The target is an ASCH domain-containing protein: MKQILLSMQPFWKEKIMSGEKIYEYRTRFTDEEVIAYLYVSAPVYGIAGILHLGKKIYLDDWLEKYKDNPEVVSRIMDYKSRKNVVTMPVLSYQETNLITRAELEVALGKFVWPQSYYFLKDDMELTKYIEEHICFVGDKKENCFDNESVDDICKNYR

The starting design is a 63-residue minibinder: MYTKEQFDEFVSAMKAGDEIEAEQVLVLMLYKIDSKEEAKKLIRKIQELFGEDTFYDYNDYAQ

Folding the sequences together gives this model.
Amino acid sequence: MKQILLSMQPFWKEKIMSGEKIYEYRTRFTDEEVIAYLYVSAPVYGIAGILHLGKKIYLDDWLEKYKDNPEVVSRIMDYKSRKNVVTMPVLSYQETNLITRAELEVALGKFVWPQSYYFLKDDMELTKYIEEHICFVGDKKENCFDNESVDDICKNYR
Amino acid sequence: MYTKEQFDEFVSAMKAGDEIEAEQVLVLMLYKIDSKEEAKKLIRKIQELFGEDTFYDYNDYAQ
Repeated sequence: MKQILLSMQPFWKEKIMSGEKIYEYRTRFTDEEVIAYLYVSAPVYGIAGILHLGKKIYLDDWLEKYKDNPEVVSRIMDYKSRKNVVTMPVLSYQETNLITRAELEVALGKFVWPQSYYFLKDDMELTKYIEEHICFVGDKKENCFDNESVDDICKNYR
Repeated sequence: MYTKEQFDEFVSAMKAGDEIEAEQVLVLMLYKIDSKEEAKKLIRKIQELFGEDTFYDYNDYAQ
């Protein structure tokens, strides 16, 4: 399974941790299931947490699937208006220690964080460092998509 | 230092509309740059070719 380094704001990571957020939304994403190491943006500035992201679903396919539910259609259109095109189910979340940007700069000499995401290739020093230094905290949290509520489709998190 | 070949790969990905591959190549180029000045030049050059909002968040990396 391919691995990525994925940028995420602390607010959205907290919603994943709580179980409130089970779908990730992007304008563009790879076709494959991925393991995503999270680069958490300001004010955290570091790698913390791991997602298992399922294969992407097009929001336009959700529009057809939910076409008879005006509330859900309205929420999907709102997400599309913010340039979201695809969503990936968050199959699981694993809490980890924090590997700070400062630590990475010292250990590797250079760390480039993503605007969206990039693949962690096996020959990259960063990939080896993450695999050697990341530690799991607590149990993996798995989300169930059987009998899924329509409330989870393009949810409003206020 | 990144190579002309790498930059041409980036431009090719952008012209094909493959922003996922373009970001991958950009990151690899940034890993080859030793100074913030050179990183800033690369980001500016990309934005001159493709628009000032192209990979905007990488301005913060180059600061």

The site centers on two stretches of the target, the loop at Arg28 to Thr30 and the loop and strand running from Lys110 to Lys121. The binder meets them mainly with helices 2 and 4. Every structure here is modeled, and every binding outcome is a prediction from a computed interface score, not a measurement.

Problem: Binder Glu23, in helix 2, hydrogen bonds to the backbone of target Gln115 and Ser116. What does p.Glu23Trp do?

Solution: Predicted affinity falls sharply from the start. The variant cannot be placed reliably on the target, so its contacts are unknown. A bulky indole probably cannot replace the carboxylate's hydrogen bonds.

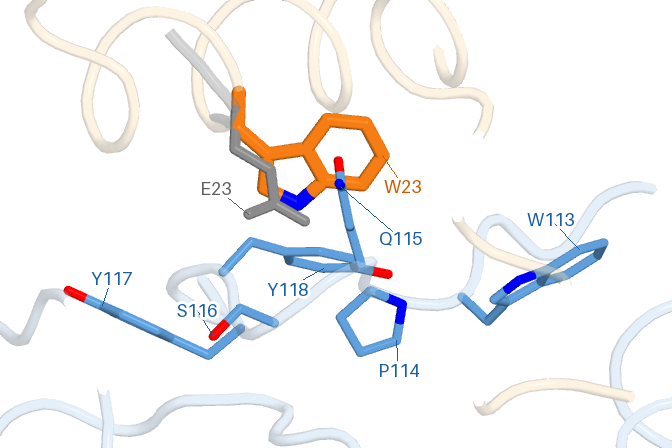
The p.Glu23Trp substitution, with the old side chain gray, the new one orange and target Trp113 to Tyr118 blue. In every panel, a dashed line is a polar contact in that particular model; only those that persist from model to model count as bonds in the text.

Problem: How does p.Asp57Ser, in binder helix 4, fare?

Solution: It is expected to help, and becomes the running best. Serine keeps aspartate's backbone hydrogen bond and close contact with target Gln115 and adds a side-chain hydrogen bond, a plausible source of the gain. Binder Glu23 also settles against Gln115.

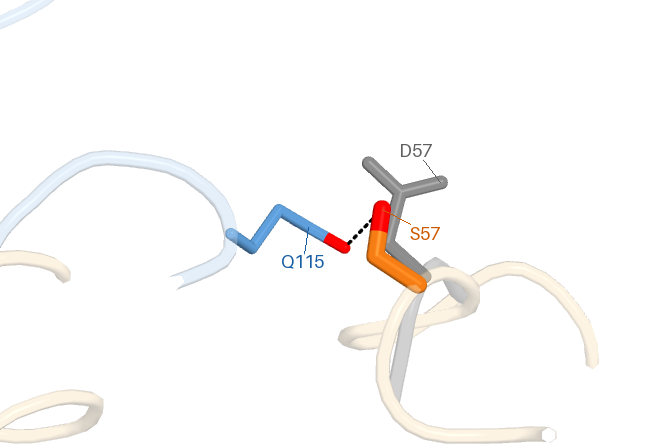
The p.Asp57Ser substitution beside target Gln115.

Problem: What follows from p.Asp60Glu, further along helix 4?

Solution: Predicted affinity is about the same, so aspartate stays. It only grazes target Trp113, and the longer glutamate merely adds glancing contacts with target Tyr45 and Arg101.

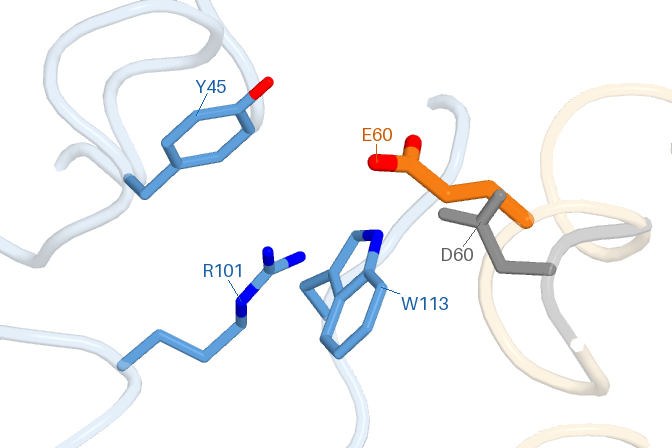
The p.Asp60Glu substitution with target Tyr45, Arg101 and Trp113.

Problem: What about p.Phe55Thr, in the binder loop before helix 4?

Solution: The predicted effect is neutral, and phenylalanine remains. Either residue only brushes target Gln115. Binder Ser57 loses its backbone hydrogen bond to Gln115 and binder Tyr58 leaves target Pro114, at no evident cost.

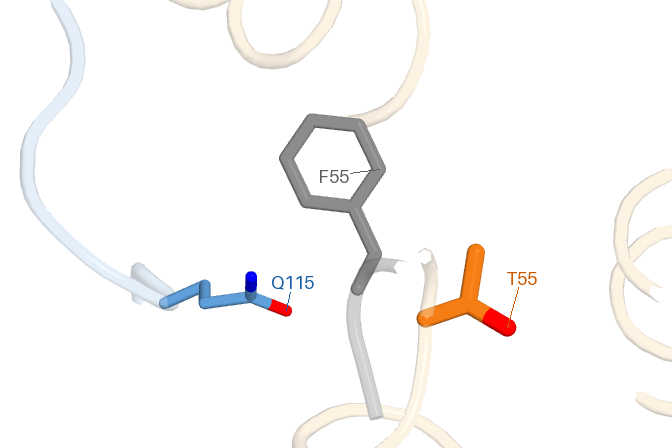
The p.Phe55Thr substitution near target Gln115.

Problem: How does helix 4 take an aromatic ring, with p.Ser57Phe?

Solution: The variant ties with the running best, which keeps serine. Phenylalanine gives up the hydrogen bonds to target Gln115 but lies against Trp113, Pro114 and Gln115, so nonpolar contact may offset the polar loss.

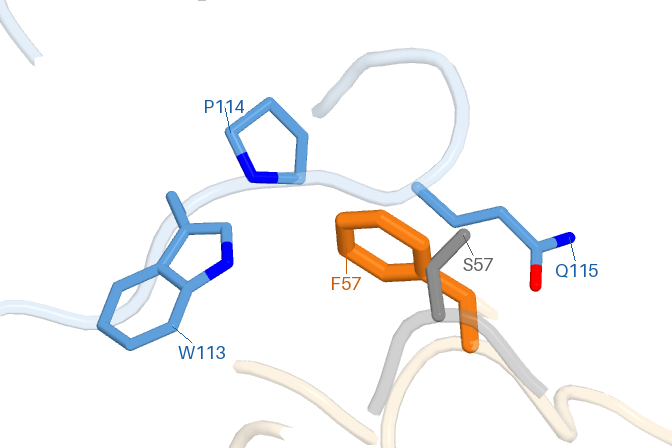
The p.Ser57Phe substitution with target Trp113, Pro114 and Gln115.

Problem: Binder Ile20, in helix 2, rests against target Arg28, Phe29 and Tyr117. What does p.Ile20Asp bring?

Solution: A predicted gain, carried forward with Ser57. Aspartate still contacts Arg28 and Tyr117, and now hydrogen bonds to Tyr117 and the Phe29 backbone. This patch offers polar partners that isoleucine cannot use, and Arg28's positive charge may also suit a short acid.

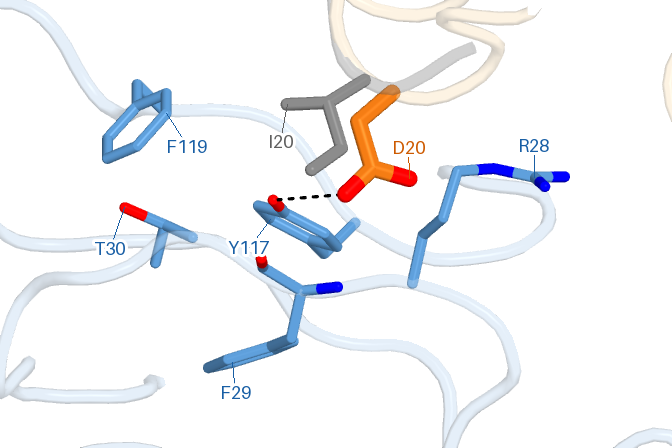
The p.Ile20Asp substitution among target Arg28, Phe29 and Tyr117.

Problem: What happens when p.Phe55Glu puts a charge in the loop before helix 4?

Solution: Predicted affinity falls steeply. Glutamate has no lasting target contact, where phenylalanine skimmed Gln115, and the binder shifts. Binder Asp20 and Glu23 gain salt bridges to target Arg28, but binder Ser57 loses its hydrogen bonds to Gln115, and Asp20 its bond to target Phe29. The damage seems indirect.

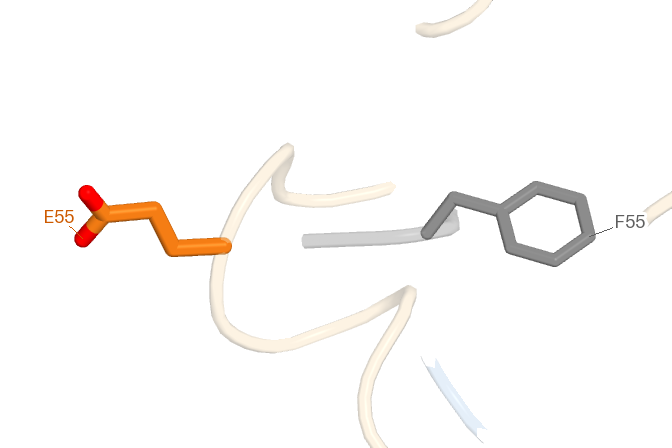
The p.Phe55Glu substitution, with the old binder laid onto the new pose.

Problem: What is the effect of p.Lys36Pro, in binder helix 3?

Solution: It is expected to hurt. Neither residue holds a contact with the target, yet hydrogen bonds vanish from binder Glu23 to target Tyr117 and from binder Tyr31 to target Lys110. Proline's constrained backbone may subtly alter the fold.

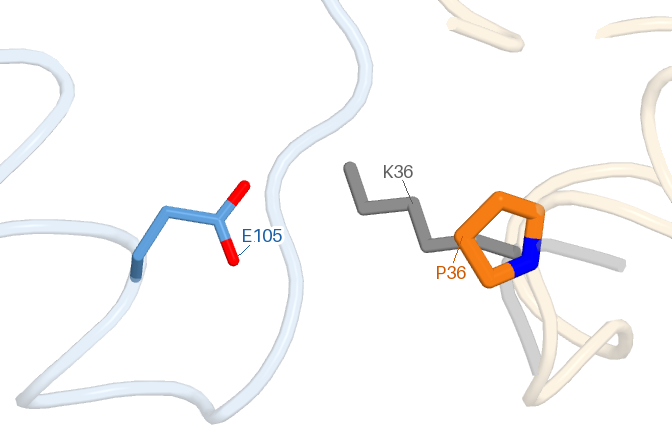
The p.Lys36Pro substitution with target Glu105.

Problem: How does p.Glu23Gln, trading acid for amide in helix 2, compare?

Solution: It is far inferior by the score. Glutamine still bonds to the backbone of target Ser116 and Tyr117, but no longer to Gln115. Backbone NH groups would favor a charged carboxylate over a neutral amide, which may explain the gap.

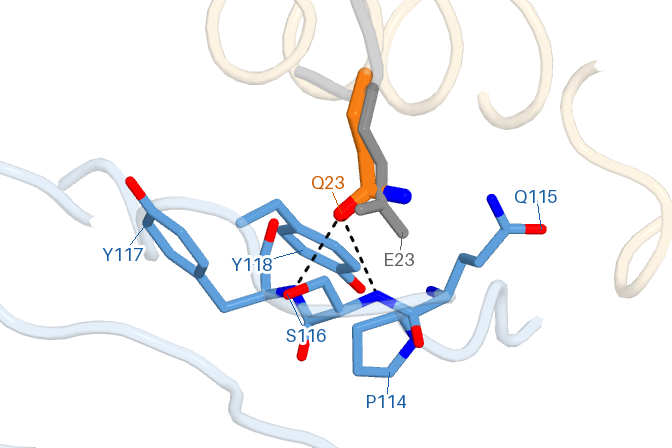
The p.Glu23Gln substitution beside target Pro114 to Tyr118.

Problem: Binder Tyr58, in helix 4, lies against target Pro114 and Gln115 and bonds to the Gln115 backbone. What does p.Tyr58Ser do?

Solution: It brings a large predicted loss. Serine keeps no stable contact, the binder moves, and neighboring Ser57 loses its hold on Gln115. The ring probably helps seat this helix.

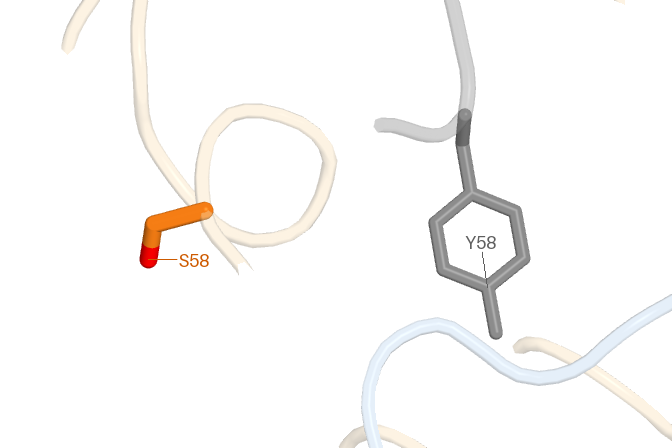
The p.Tyr58Ser substitution, with the old binder superimposed on the new pose.

Problem: What if p.Glu23Arg reverses the charge at binder position 23?

Solution: The predicted effect is strongly negative. Arginine leans on target Tyr117 but makes none of glutamate's hydrogen bonds, and sits near target Arg28, which likely repels it. Binder Asp20 loses contacts too.

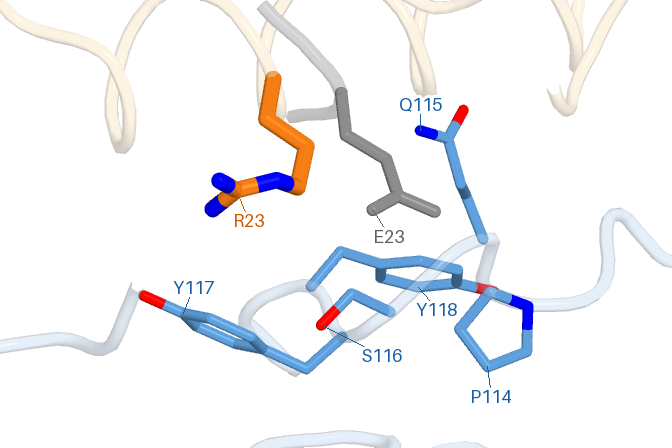
The p.Glu23Arg substitution beside target Pro114 to Tyr118.

Problem: How does p.Ile33Val, in the binder loop after helix 2, fare?

Solution: Predicted affinity holds steady, and isoleucine stays. Both residues hydrogen bond to target Lys110 through their backbone, which need not depend on side-chain size.

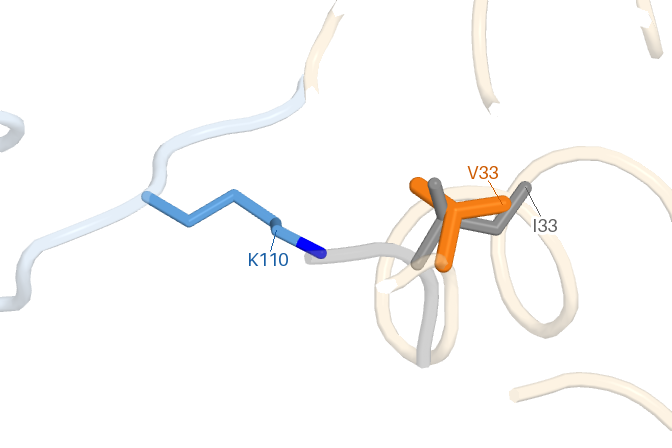
The p.Ile33Val substitution near target Lys110.

Problem: What comes of p.Tyr31Asp, in binder helix 2?

Solution: It is expected to hurt badly. Tyrosine nestles against target Lys110 and Val112 and hydrogen bonds to Tyr118 and the Val112 backbone. Aspartate retains only the main-chain bond to Lys110, apparently lacking the ring's reach and surface.

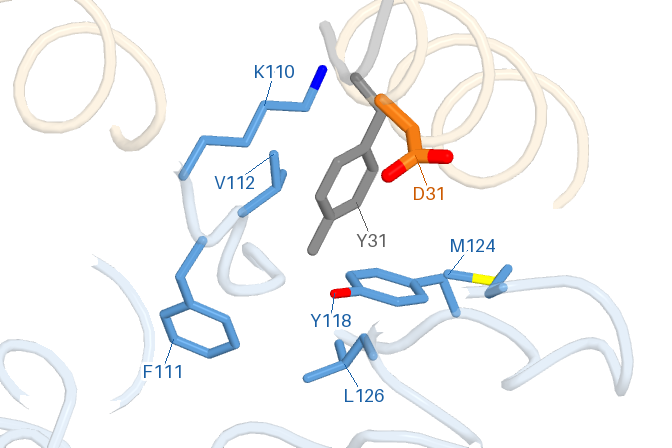
The p.Tyr31Asp substitution among target Lys110, Phe111, Val112 and Tyr118.

Problem: What does a shorter acid in helix 2, p.Glu23Asp, do?

Solution: Predicted affinity falls a long way. Aspartate still bonds to the backbone of target Gln115 and Ser116, but loses the Tyr117 bond and the snug fit against Ser116. Length seems to matter alongside charge.

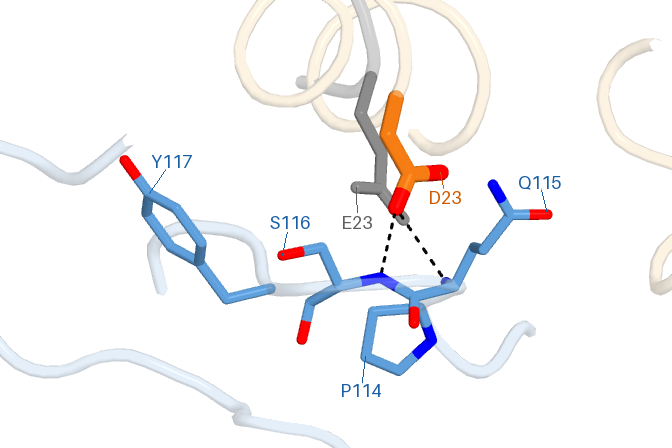
The p.Glu23Asp substitution beside target Pro114 to Tyr117.

Problem: Binder Glu19, in helix 2, forms a salt bridge with target Arg28. What follows from p.Glu19Thr?

Solution: Predicted affinity rises, and Thr19 joins Asp20 and Ser57 in the running best. Threonine hardly reaches Arg28, but binder Asp18 takes over the salt bridge. That pairing may be better placed, though the contacts alone do not show why.

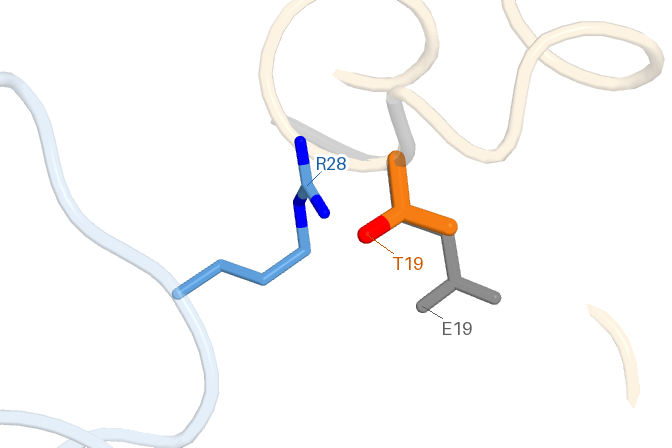
The p.Glu19Thr substitution near target Arg28.

Problem: With Thr19 in place, how does p.Glu23Asp compare?

Solution: It is again far inferior by the score. Glutamate's bonds to the target backbone give way to faint contact with Ser116 and Tyr117, and binder Tyr56 and Ser57 lose backbone bonds to target Gln115. Aspartate again looks too short.

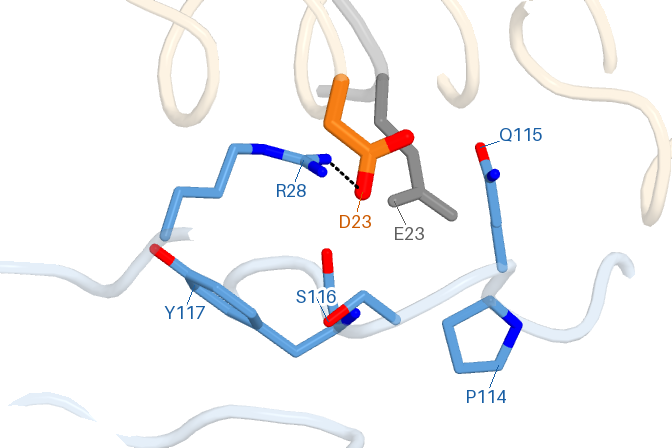
The p.Glu23Asp substitution with target Arg28 and Pro114 to Tyr117.

Problem: What does a longer acid in helix 2, p.Asp20Glu, do?

Solution: The predicted effect is negative. Glutamate keeps aspartate's contacts with target Arg28 and Tyr117 and adds contact and a hydrogen bond with Phe29, while binder Tyr56 loses its bond to target Gln115. These contacts do not clearly explain the loss.

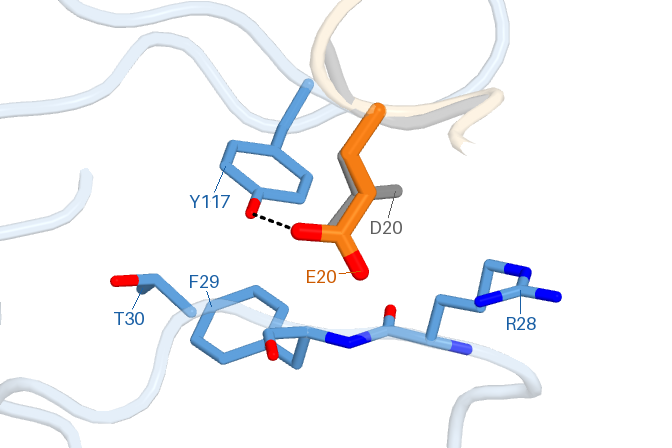
The p.Asp20Glu substitution among target Arg28, Phe29, Thr30 and Tyr117.

Problem: How does p.Phe55Thr fare now that the binder carries Thr19 and Asp20?

Solution: This time it is a predicted loss. Both residues still only graze target Gln115, but binder Tyr58 trades close contact with Gln115 for target Val112. The loop may influence how helix 4 sits.

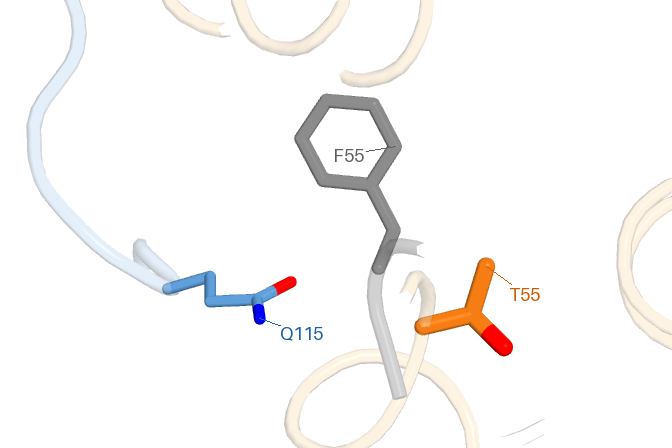
The p.Phe55Thr substitution beside target Gln115.

The overall best is p.Glu19Thr/p.Ile20Asp/p.Asp57Ser, with a confidently modeled interface and predicted affinity far above the start: MYTKEQFDEFVSAMKAGDTDEAEQVLVLMLYKIDSKEEAKKLIRKIQELFGEDTFYSYNDYAQ

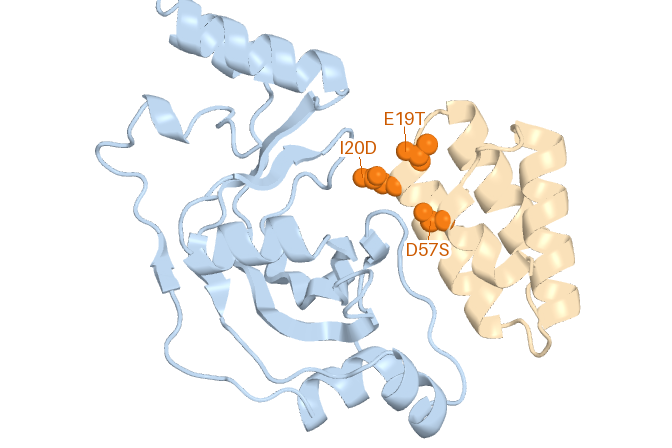
The final complex, with the target pale blue, the binder pale orange and side chains that differ from the start as orange spheres.

The predictions favor a binder that grips the target's Lys110 to Phe119 stretch, especially its backbone. Binder position 23 calls for glutamate, since aspartate, glutamine, arginine and tryptophan all bring large predicted losses. Tyrosines at binder positions 31 and 58 supply both ring surface and hydrogen bonds. Binder Gln24, Val27, Leu30 and Tyr61 also line the interface, but are untested.

Around that core, the models prefer aspartate at binder position 20, facing target Arg28 and Tyr117, and threonine over glutamate at 19. Serine and phenylalanine serve about equally at 57, and positions 33 and 60 tolerate the conservative substitutions tried. The predictions argue against replacing Tyr31 or Tyr58 with small polar residues, putting proline at 36, or exchanging Phe55 for a polar residue, especially glutamate, even though it scarcely meets the target.